# Side-chain replacements in a minibinder against a fungal AMP-binding enzyme domain

The target is an AMP-binding enzyme C-terminal domain-containing protein from Agaricomycetes: MYNTGDIGKWREDGSLDHLGRIDDQVKIKGFRVELDGISAAMQSCPAVTGACAVLIGDELIGFYTPSSVDARSVQDAVCRILPWYSVPCKFLPIPALPLTKNGKIDKAELKSIALRQPAGL

The starting design is an 86-residue minibinder: SGPSMNEVMYRLIRANGYTPLAAPDVFETAKEEDTEEEIERKFLEAVRKRDPNMSDEEFERFVREMREDIKLFVEHVKEDARRRAQ

Predicted complex (target, then binder):
Amino acid sequence: MYNTGDIGKWREDGSLDHLGRIDDQVKIKGFRVELDGISAAMQSCPAVTGACAVLIGDELIGFYTPSSVDARSVQDAVCRILPWYSVPCKFLPIPALPLTKNGKIDKAELKSIALRQPAGL
Amino acid sequence: SGPSMNEVMYRLIRANGYTPLAAPDVFETAKEEDTEEEIERKFLEAVRKRDPNMSDEEFERFVREMREDIKLFVEHVKEDARRRAQ
């Protein structure tokens, strides 16, 4: 089971909520979607070594690596874990996730890549 | 009784990945007085709109193969519209 809710209910500094305040939470047609949760669900697919979901307009796009992993397998993994409204409409394989100079996934570059792609899966 | 909305949608998603984007458009616009046929038409139009590269052959195949799941989706939409009218 992917969804554990809350790791713990602690308030040592008085206000920090571990899962609810740091997630990339977006709203699509009244549905609340957590982008980090989509990325984690894609990574639950065996052989996937990296994943990142982005939102462009109202379209959820899931990028994953390595490109040898079949997009249908990644989609199936997400569908087993997440509610239907959180399932990306496109699953795009790439050879490697682009990184910023700080070693973090470069979401701006991923969005640029997505805008150049034809219709997805 | 019957499959949940998630179960129905997972099967529709496997047939066409744009259904999660199309389905909210239908929920947003469906009214209590809409017939099942009208709701089905709204859904199919939404799928075609969201997936503009879907060929006529792919569309006909989608409708034929997913007939039961589309009917079940329509039933969920009608129930939601009825609740909203309460």

The site includes the target's helical stretch from R72 to C79, the following segment through W84 to C89, and two charged patches, at K29 and at D58 and E59. The binder faces it mainly with helices 1 and 2. All structures, and all gains, losses and ties, are computational estimates rather than measurements. Each step is made on the incumbent, the best design so far, and compared with it.

## Helices 1 and 2

Step 1 combines Y18W and L21K in helix 2 and is predicted to impair binding greatly. Binder Y18 rests on target C89, whereas the tryptophan also reaches target E59, K90, A119 and G120. The lysine keeps the leucine's packing against target D58 and E59, adding a salt bridge and a hydrogen bond to D58. These extra contacts do not explain the loss, and neither replacement can be blamed individually.

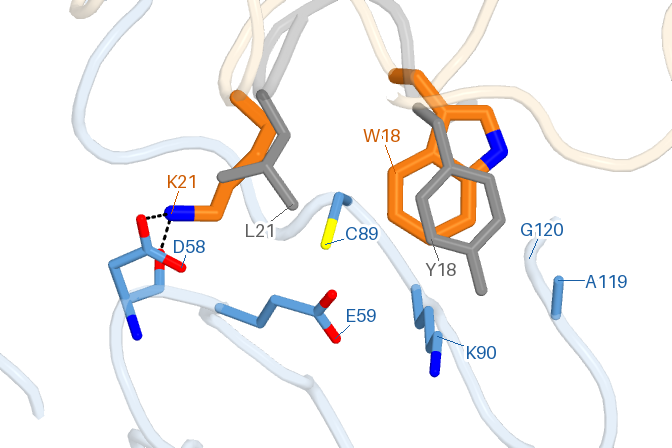
Y18W and L21K near target D58, E59, C89 and K90, with old side chains in gray, new ones in orange and target residues in blue. In every panel, a dashed line is a polar contact in that particular model; the discussion ignores those that don't recur across predictions.

In step 2, R14A in helix 1 is predicted to bind far worse. The arginine forms a salt bridge with target D76 and lies against target R72, despite their like charges. Alanine keeps only the backbone hydrogen bond to R72, suggesting that the bridge and packing outweigh any repulsion.

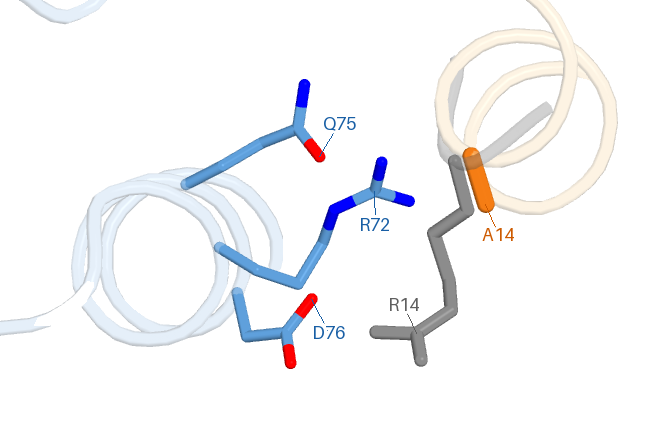
R14A beside target R72, Q75 and D76.

Step 3, I13V, is far inferior by the score. Binder I13 sits against target Q75, W84 and V87, and with valine the complex has no reliable model. Valine is just one carbon smaller, so this largely nonpolar spot probably needs to be filled closely.

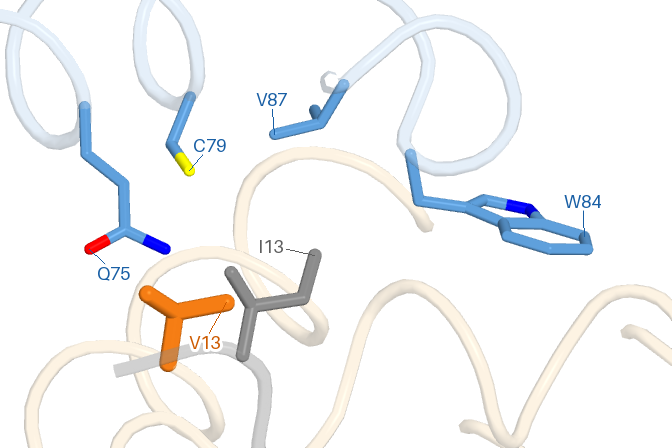
I13V among target Q75, C79, W84 and V87.

## Helix 1 and the helix 3 contact

Step 4 pairs M9S with R50E and is predicted to be strongly deleterious. In the incumbent, binder M9 covers part of target W84, while binder R50, in helix 3, pairs with target D58 close to target K29. The variant cannot be placed with confidence. Serine offers the tryptophan little nonpolar surface and glutamate would face a like charge at D58, so either could contribute.

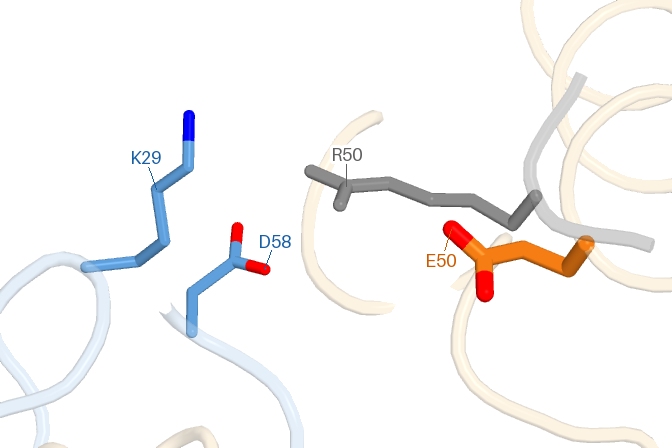
R50E, overlaid on the incumbent's pose, near target K29 and D58.

At the same positions, M9R with R50G is predicted to bind much worse in step 5, again without a dependable pose. Arginine would bring a charge to the contact with target W84. Glycine cannot bridge to target D58 and tends to destabilize helices. Their effects are not separated.

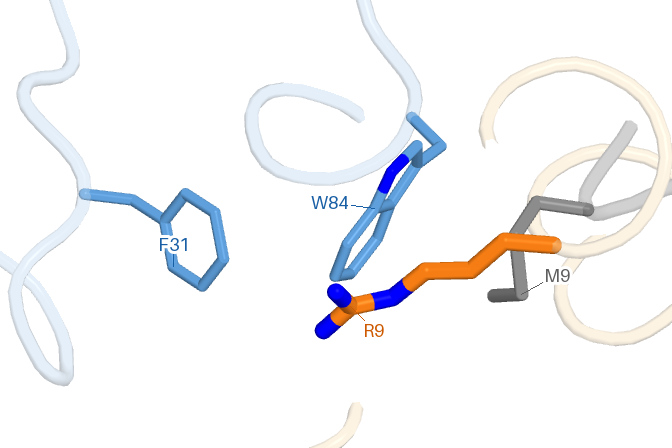
M9R, overlaid on the incumbent's pose, near target F31 and W84.

Step 6 introduces R14E, which is predicted to impair binding severely and leaves the binder's placement uncertain. Glutamate might complement target R72, but it would repel target D76, the arginine's salt-bridge partner. As with alanine, the result suggests that D76 sets the preferred charge.

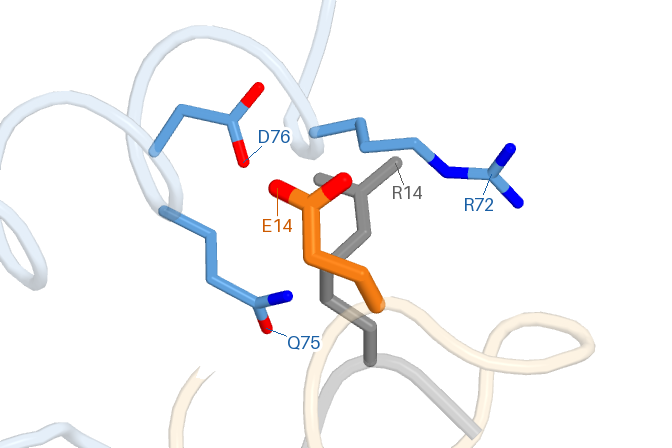
R14E beside target R72, Q75 and D76.

In step 7, N6L with G17L is greatly inferior by the score. Binder N6 hydrogen-bonds to the backbone of target W84, and binder G17, in the loop after helix 1, only grazes target Q75, P88 and C89. No convincing complex emerges. Leucine's side chain cannot hydrogen-bond, and it may also crowd or strain a turn that accommodates glycine.

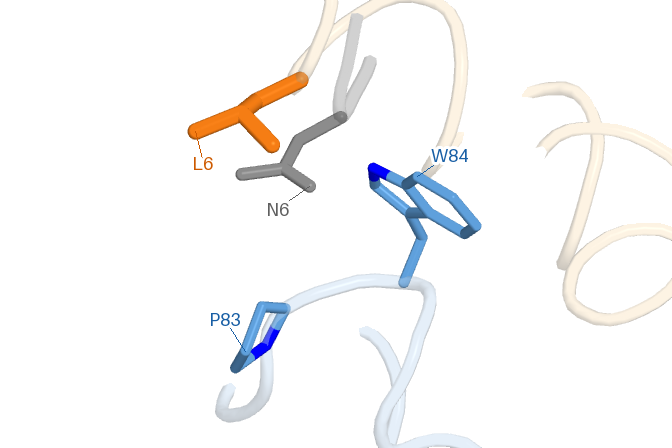
N6L next to target P83 and W84.

R50M, in step 8, is predicted to be deleterious. Methionine gives up the salt bridge to target D58 and just brushes target K29. Removing the like charge near K29 apparently does not repay the lost ion pair.

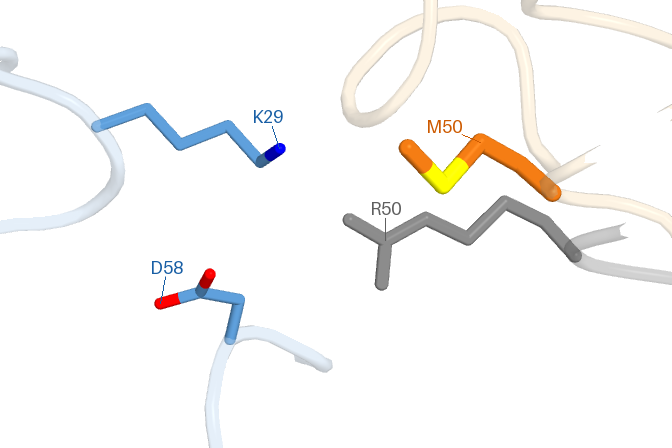
R50M near target K29 and D58.

With N6Y alone, step 9 is predicted to bind far worse. The asparagine's hydrogen bond to the backbone of target W84 gives way to a model too uncertain to yield contacts. A bulky ring may fit poorly beside target P83 and W84.

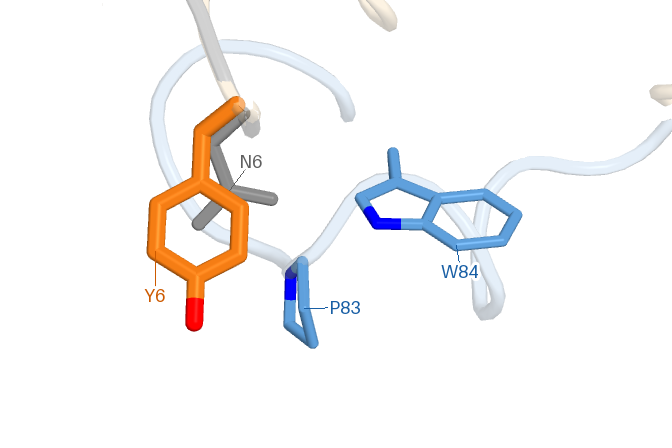
N6Y, overlaid on the incumbent's pose, next to target P83 and W84.

## The start of helix 2

Step 10, P20H, is predicted to impair binding sharply. Binder P20 lightly touches target W84 and V87, and the histidine variant has no trustworthy pose. Proline is compact and suits the first turn of a helix, so its shape may matter more than its sparse contacts imply.

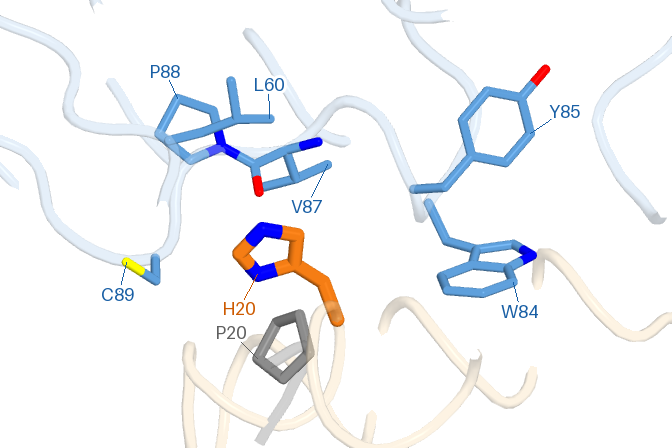
P20H near target W84, Y85, V87 and C89.

In step 11, L21Y is inferior by the score. The leucine lies on target D58 and E59. Tyrosine leaves D58, packs against target E59, L60, P88 and C89, and hydrogen-bonds to the backbone at target L60, V87 and C89. Binder R50 also gains a salt bridge to target E59. The richer contacts leave the decline unexplained.

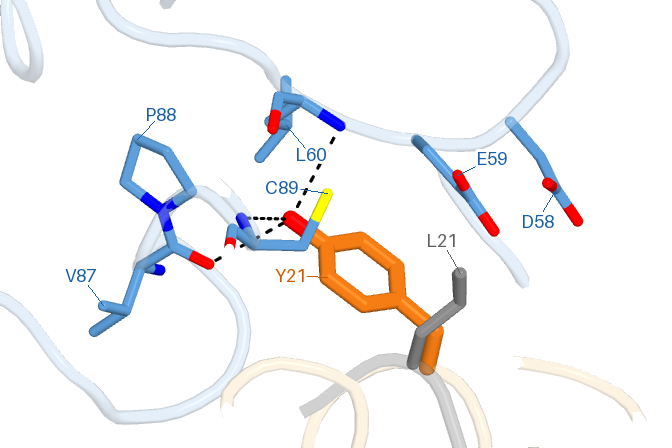
L21Y among target D58, E59, L60, V87, P88 and C89.

## The interface rim

Step 12 combines N6E with P52K and is predicted to improve binding. Binder E6 only skims target W84, without the asparagine's hydrogen bond, and loop position 52 makes no lasting target contact as either proline or lysine. The contacts offer no reason for the gain, which belongs to the pair. Both replacements are carried forward in the new incumbent.

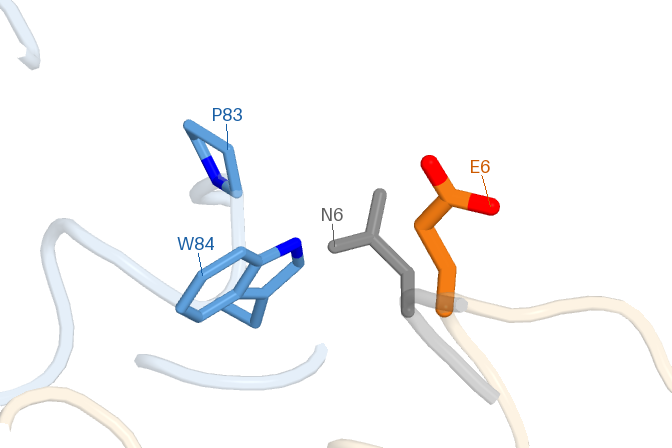
N6E next to target P83 and W84.

Step 13 applies K52P and D80E and is predicted to bind worse. Neither the loop position nor binder residue 80, in helix 4, holds a stable contact with the target before or after. The result is compatible with a benefit from K52, but the accompanying D80E prevents that assignment.

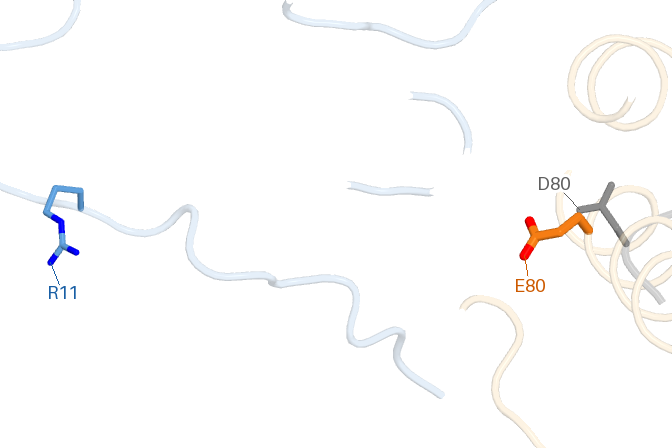
D80E shown with target R11.

In step 14, E28Q with N53V is predicted to be highly deleterious. Binder E28 has only a marginal contact with target R11, whereas glutamine packs against target K29 and hydrogen-bonds to its backbone. Valine loses the contact of binder N53 with target A119. Elsewhere, binder Y10 gains target P83, binder P20 comes off target W84, and binder R14 moves away from the charge of target R72. Lost packing, or the removal of an acid near basic target residues, could be responsible.

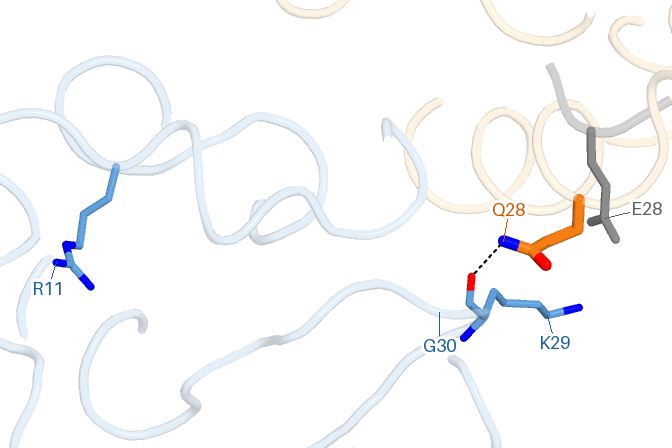
E28Q near target R11, K29 and G30.

## Around target W84 and K29

P20L, in step 15, is far inferior by the score. In this incumbent the proline rests on target W84, and leucine extends the contact to target Y85 and C89. The pose shifts, bringing binder E6, Y10 and Y18 against target W84, P83 and K90, respectively. Together with the histidine result, this suggests that a larger residue here disturbs the binder's seating.

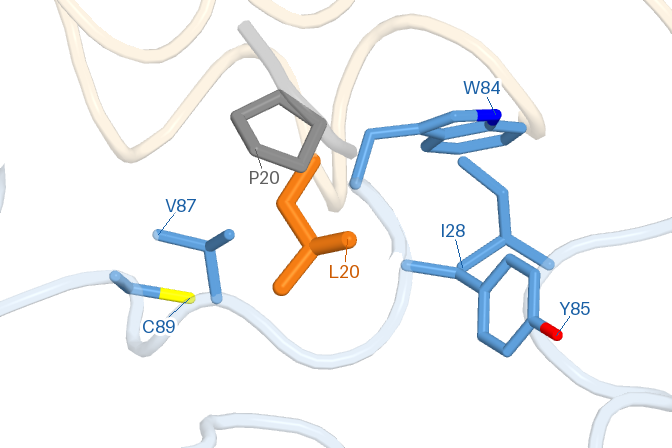
P20L among target I28, W84, Y85, V87 and C89.

Step 16 joins M9I to F27D and is predicted to impair binding greatly, with no reliable placement. Branched isoleucine may not follow the surface of target W84 as methionine does. Binder F27 has no persistent target contact in the incumbent, but exchanging its ring for a charge could disrupt the binder's own packing.

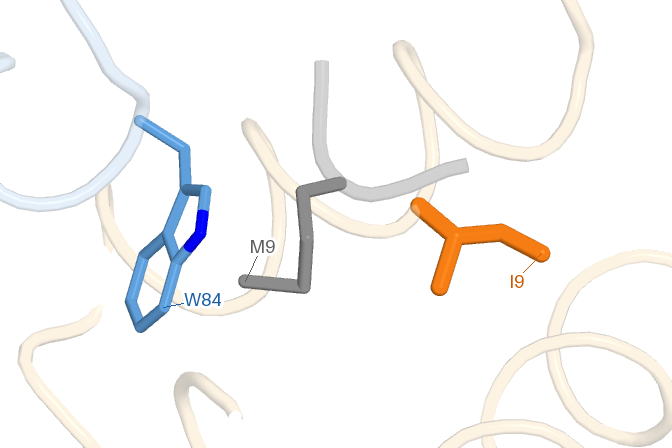
M9I, overlaid on the incumbent's pose, beside target W84.

In step 17, G17I with L21D is predicted to bind much worse, and the pose is again uncertain. Isoleucine adds bulk where glycine just reaches target P88 and C89. Aspartate puts a negative charge where leucine lay against the acidic target residues D58 and E59. Crowding and repulsion are both plausible.

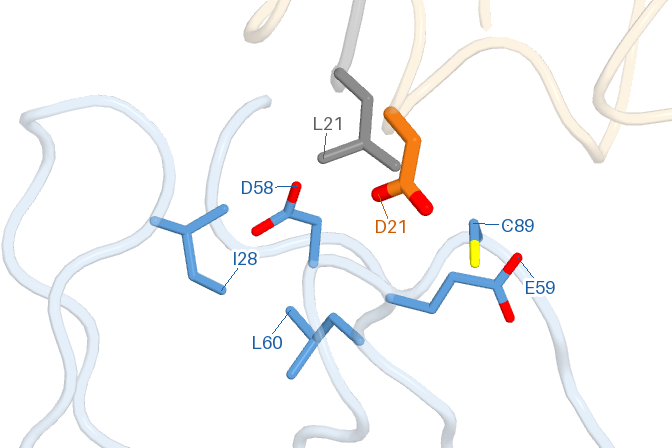
L21D near target D58, E59, L60 and C89.

Step 18, R14W with E28W, is predicted to be severely deleterious and gives no credible complex. Binder position 14 can no longer form its salt bridge to target D76, consistent with the earlier replacements there. Binder position 28 trades an acid near target R11 for a large ring, with an unknown share in the loss.

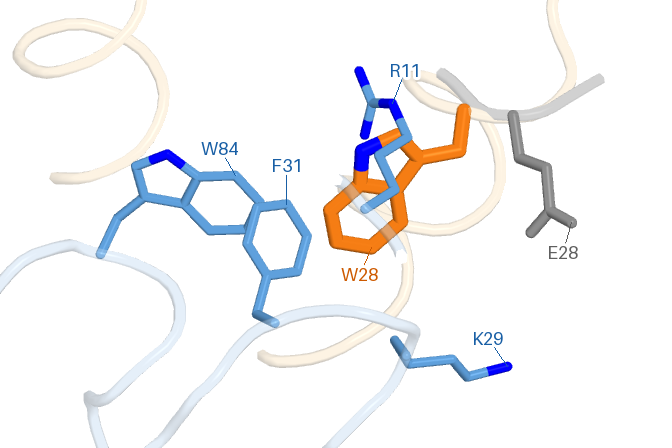
E28W, overlaid on the incumbent's pose, near target R11, K29, F31 and W84.

In step 19, P24K is predicted to improve binding greatly. The proline, in helix 2, touches target K29, F31 and W84. Lysine retains all three, adds target I28 and Y85, and hydrogen-bonds to the Y85 backbone. Its long hydrocarbon stem probably suits this aromatic patch while delivering the amine to a backbone carbonyl.

Binder E6 now packs against target P83 and W84, and binder I13 against target Q75. Binder Y10 and P20 lose their packing on W84, and Y10 also loses its hydrogen bond to the backbone of target L82. The replacement is kept.

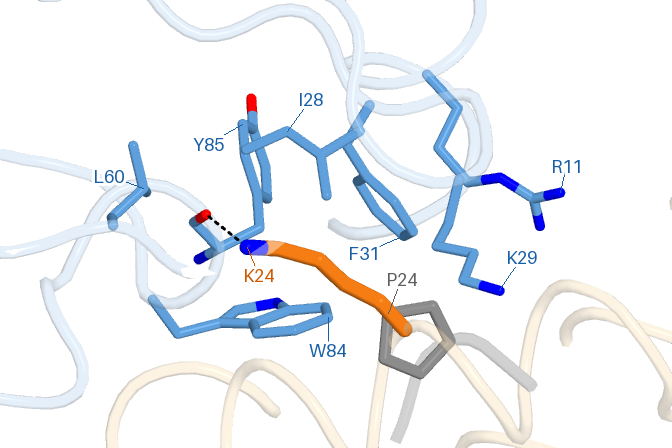
P24K among target I28, K29, F31, W84 and Y85.

## The final interface

The best design carries N6E, P24K and P52K. It is far superior to the start by the score, and its interface is modelled with confidence.

Final sequence: SGPSMEEVMYRLIRANGYTPLAAKDVFETAKEEDTEEEIERKFLEAVRKRDKNMSDEEFERFVREMREDIKLFVEHVKEDARRRAQ

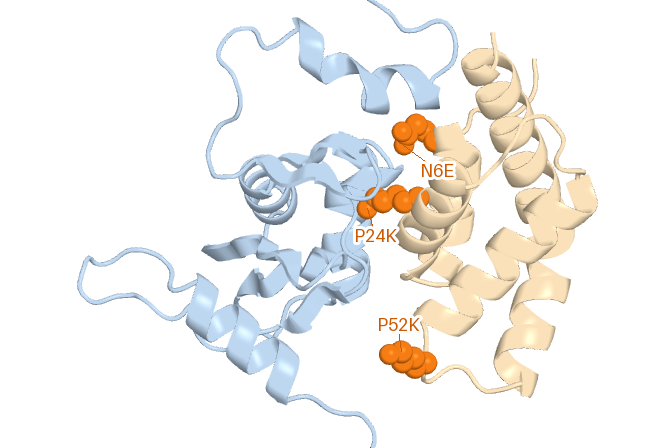
The final complex, with the target in pale blue, the binder in pale orange and the side chains that differ from the start as orange spheres.

The predictions favor a close, largely nonpolar fit around target W84, supplied by binder M5, M9, I13, A23 and F27. Isoleucine is preferred to valine at position 13, while the evidence for M9 and F27 comes only from paired replacements. Lysine at binder position 24 gives the clearest gain, lying along the aromatic patch and reaching the backbone of target Y85. Binder E6, favored together with K52, ends up hydrogen-bonded to the W84 backbone.

Around this center, the models favor complementary charges: binder R14 opposite target D76, and binder R50 opposite target D58. Binder D25 and E28 both pair with target K29 in the final complex, and binder Y10, Y18 and L21 pack along the flanks.

The predictions disfavor removing either arginine, placing tyrosine at binder position 6 or 21, and enlarging P20. Bulk at G17 also fares poorly, though only in paired replacements. Additional contacts alone are a poor guide, since several variants gain them and are still predicted to bind worse.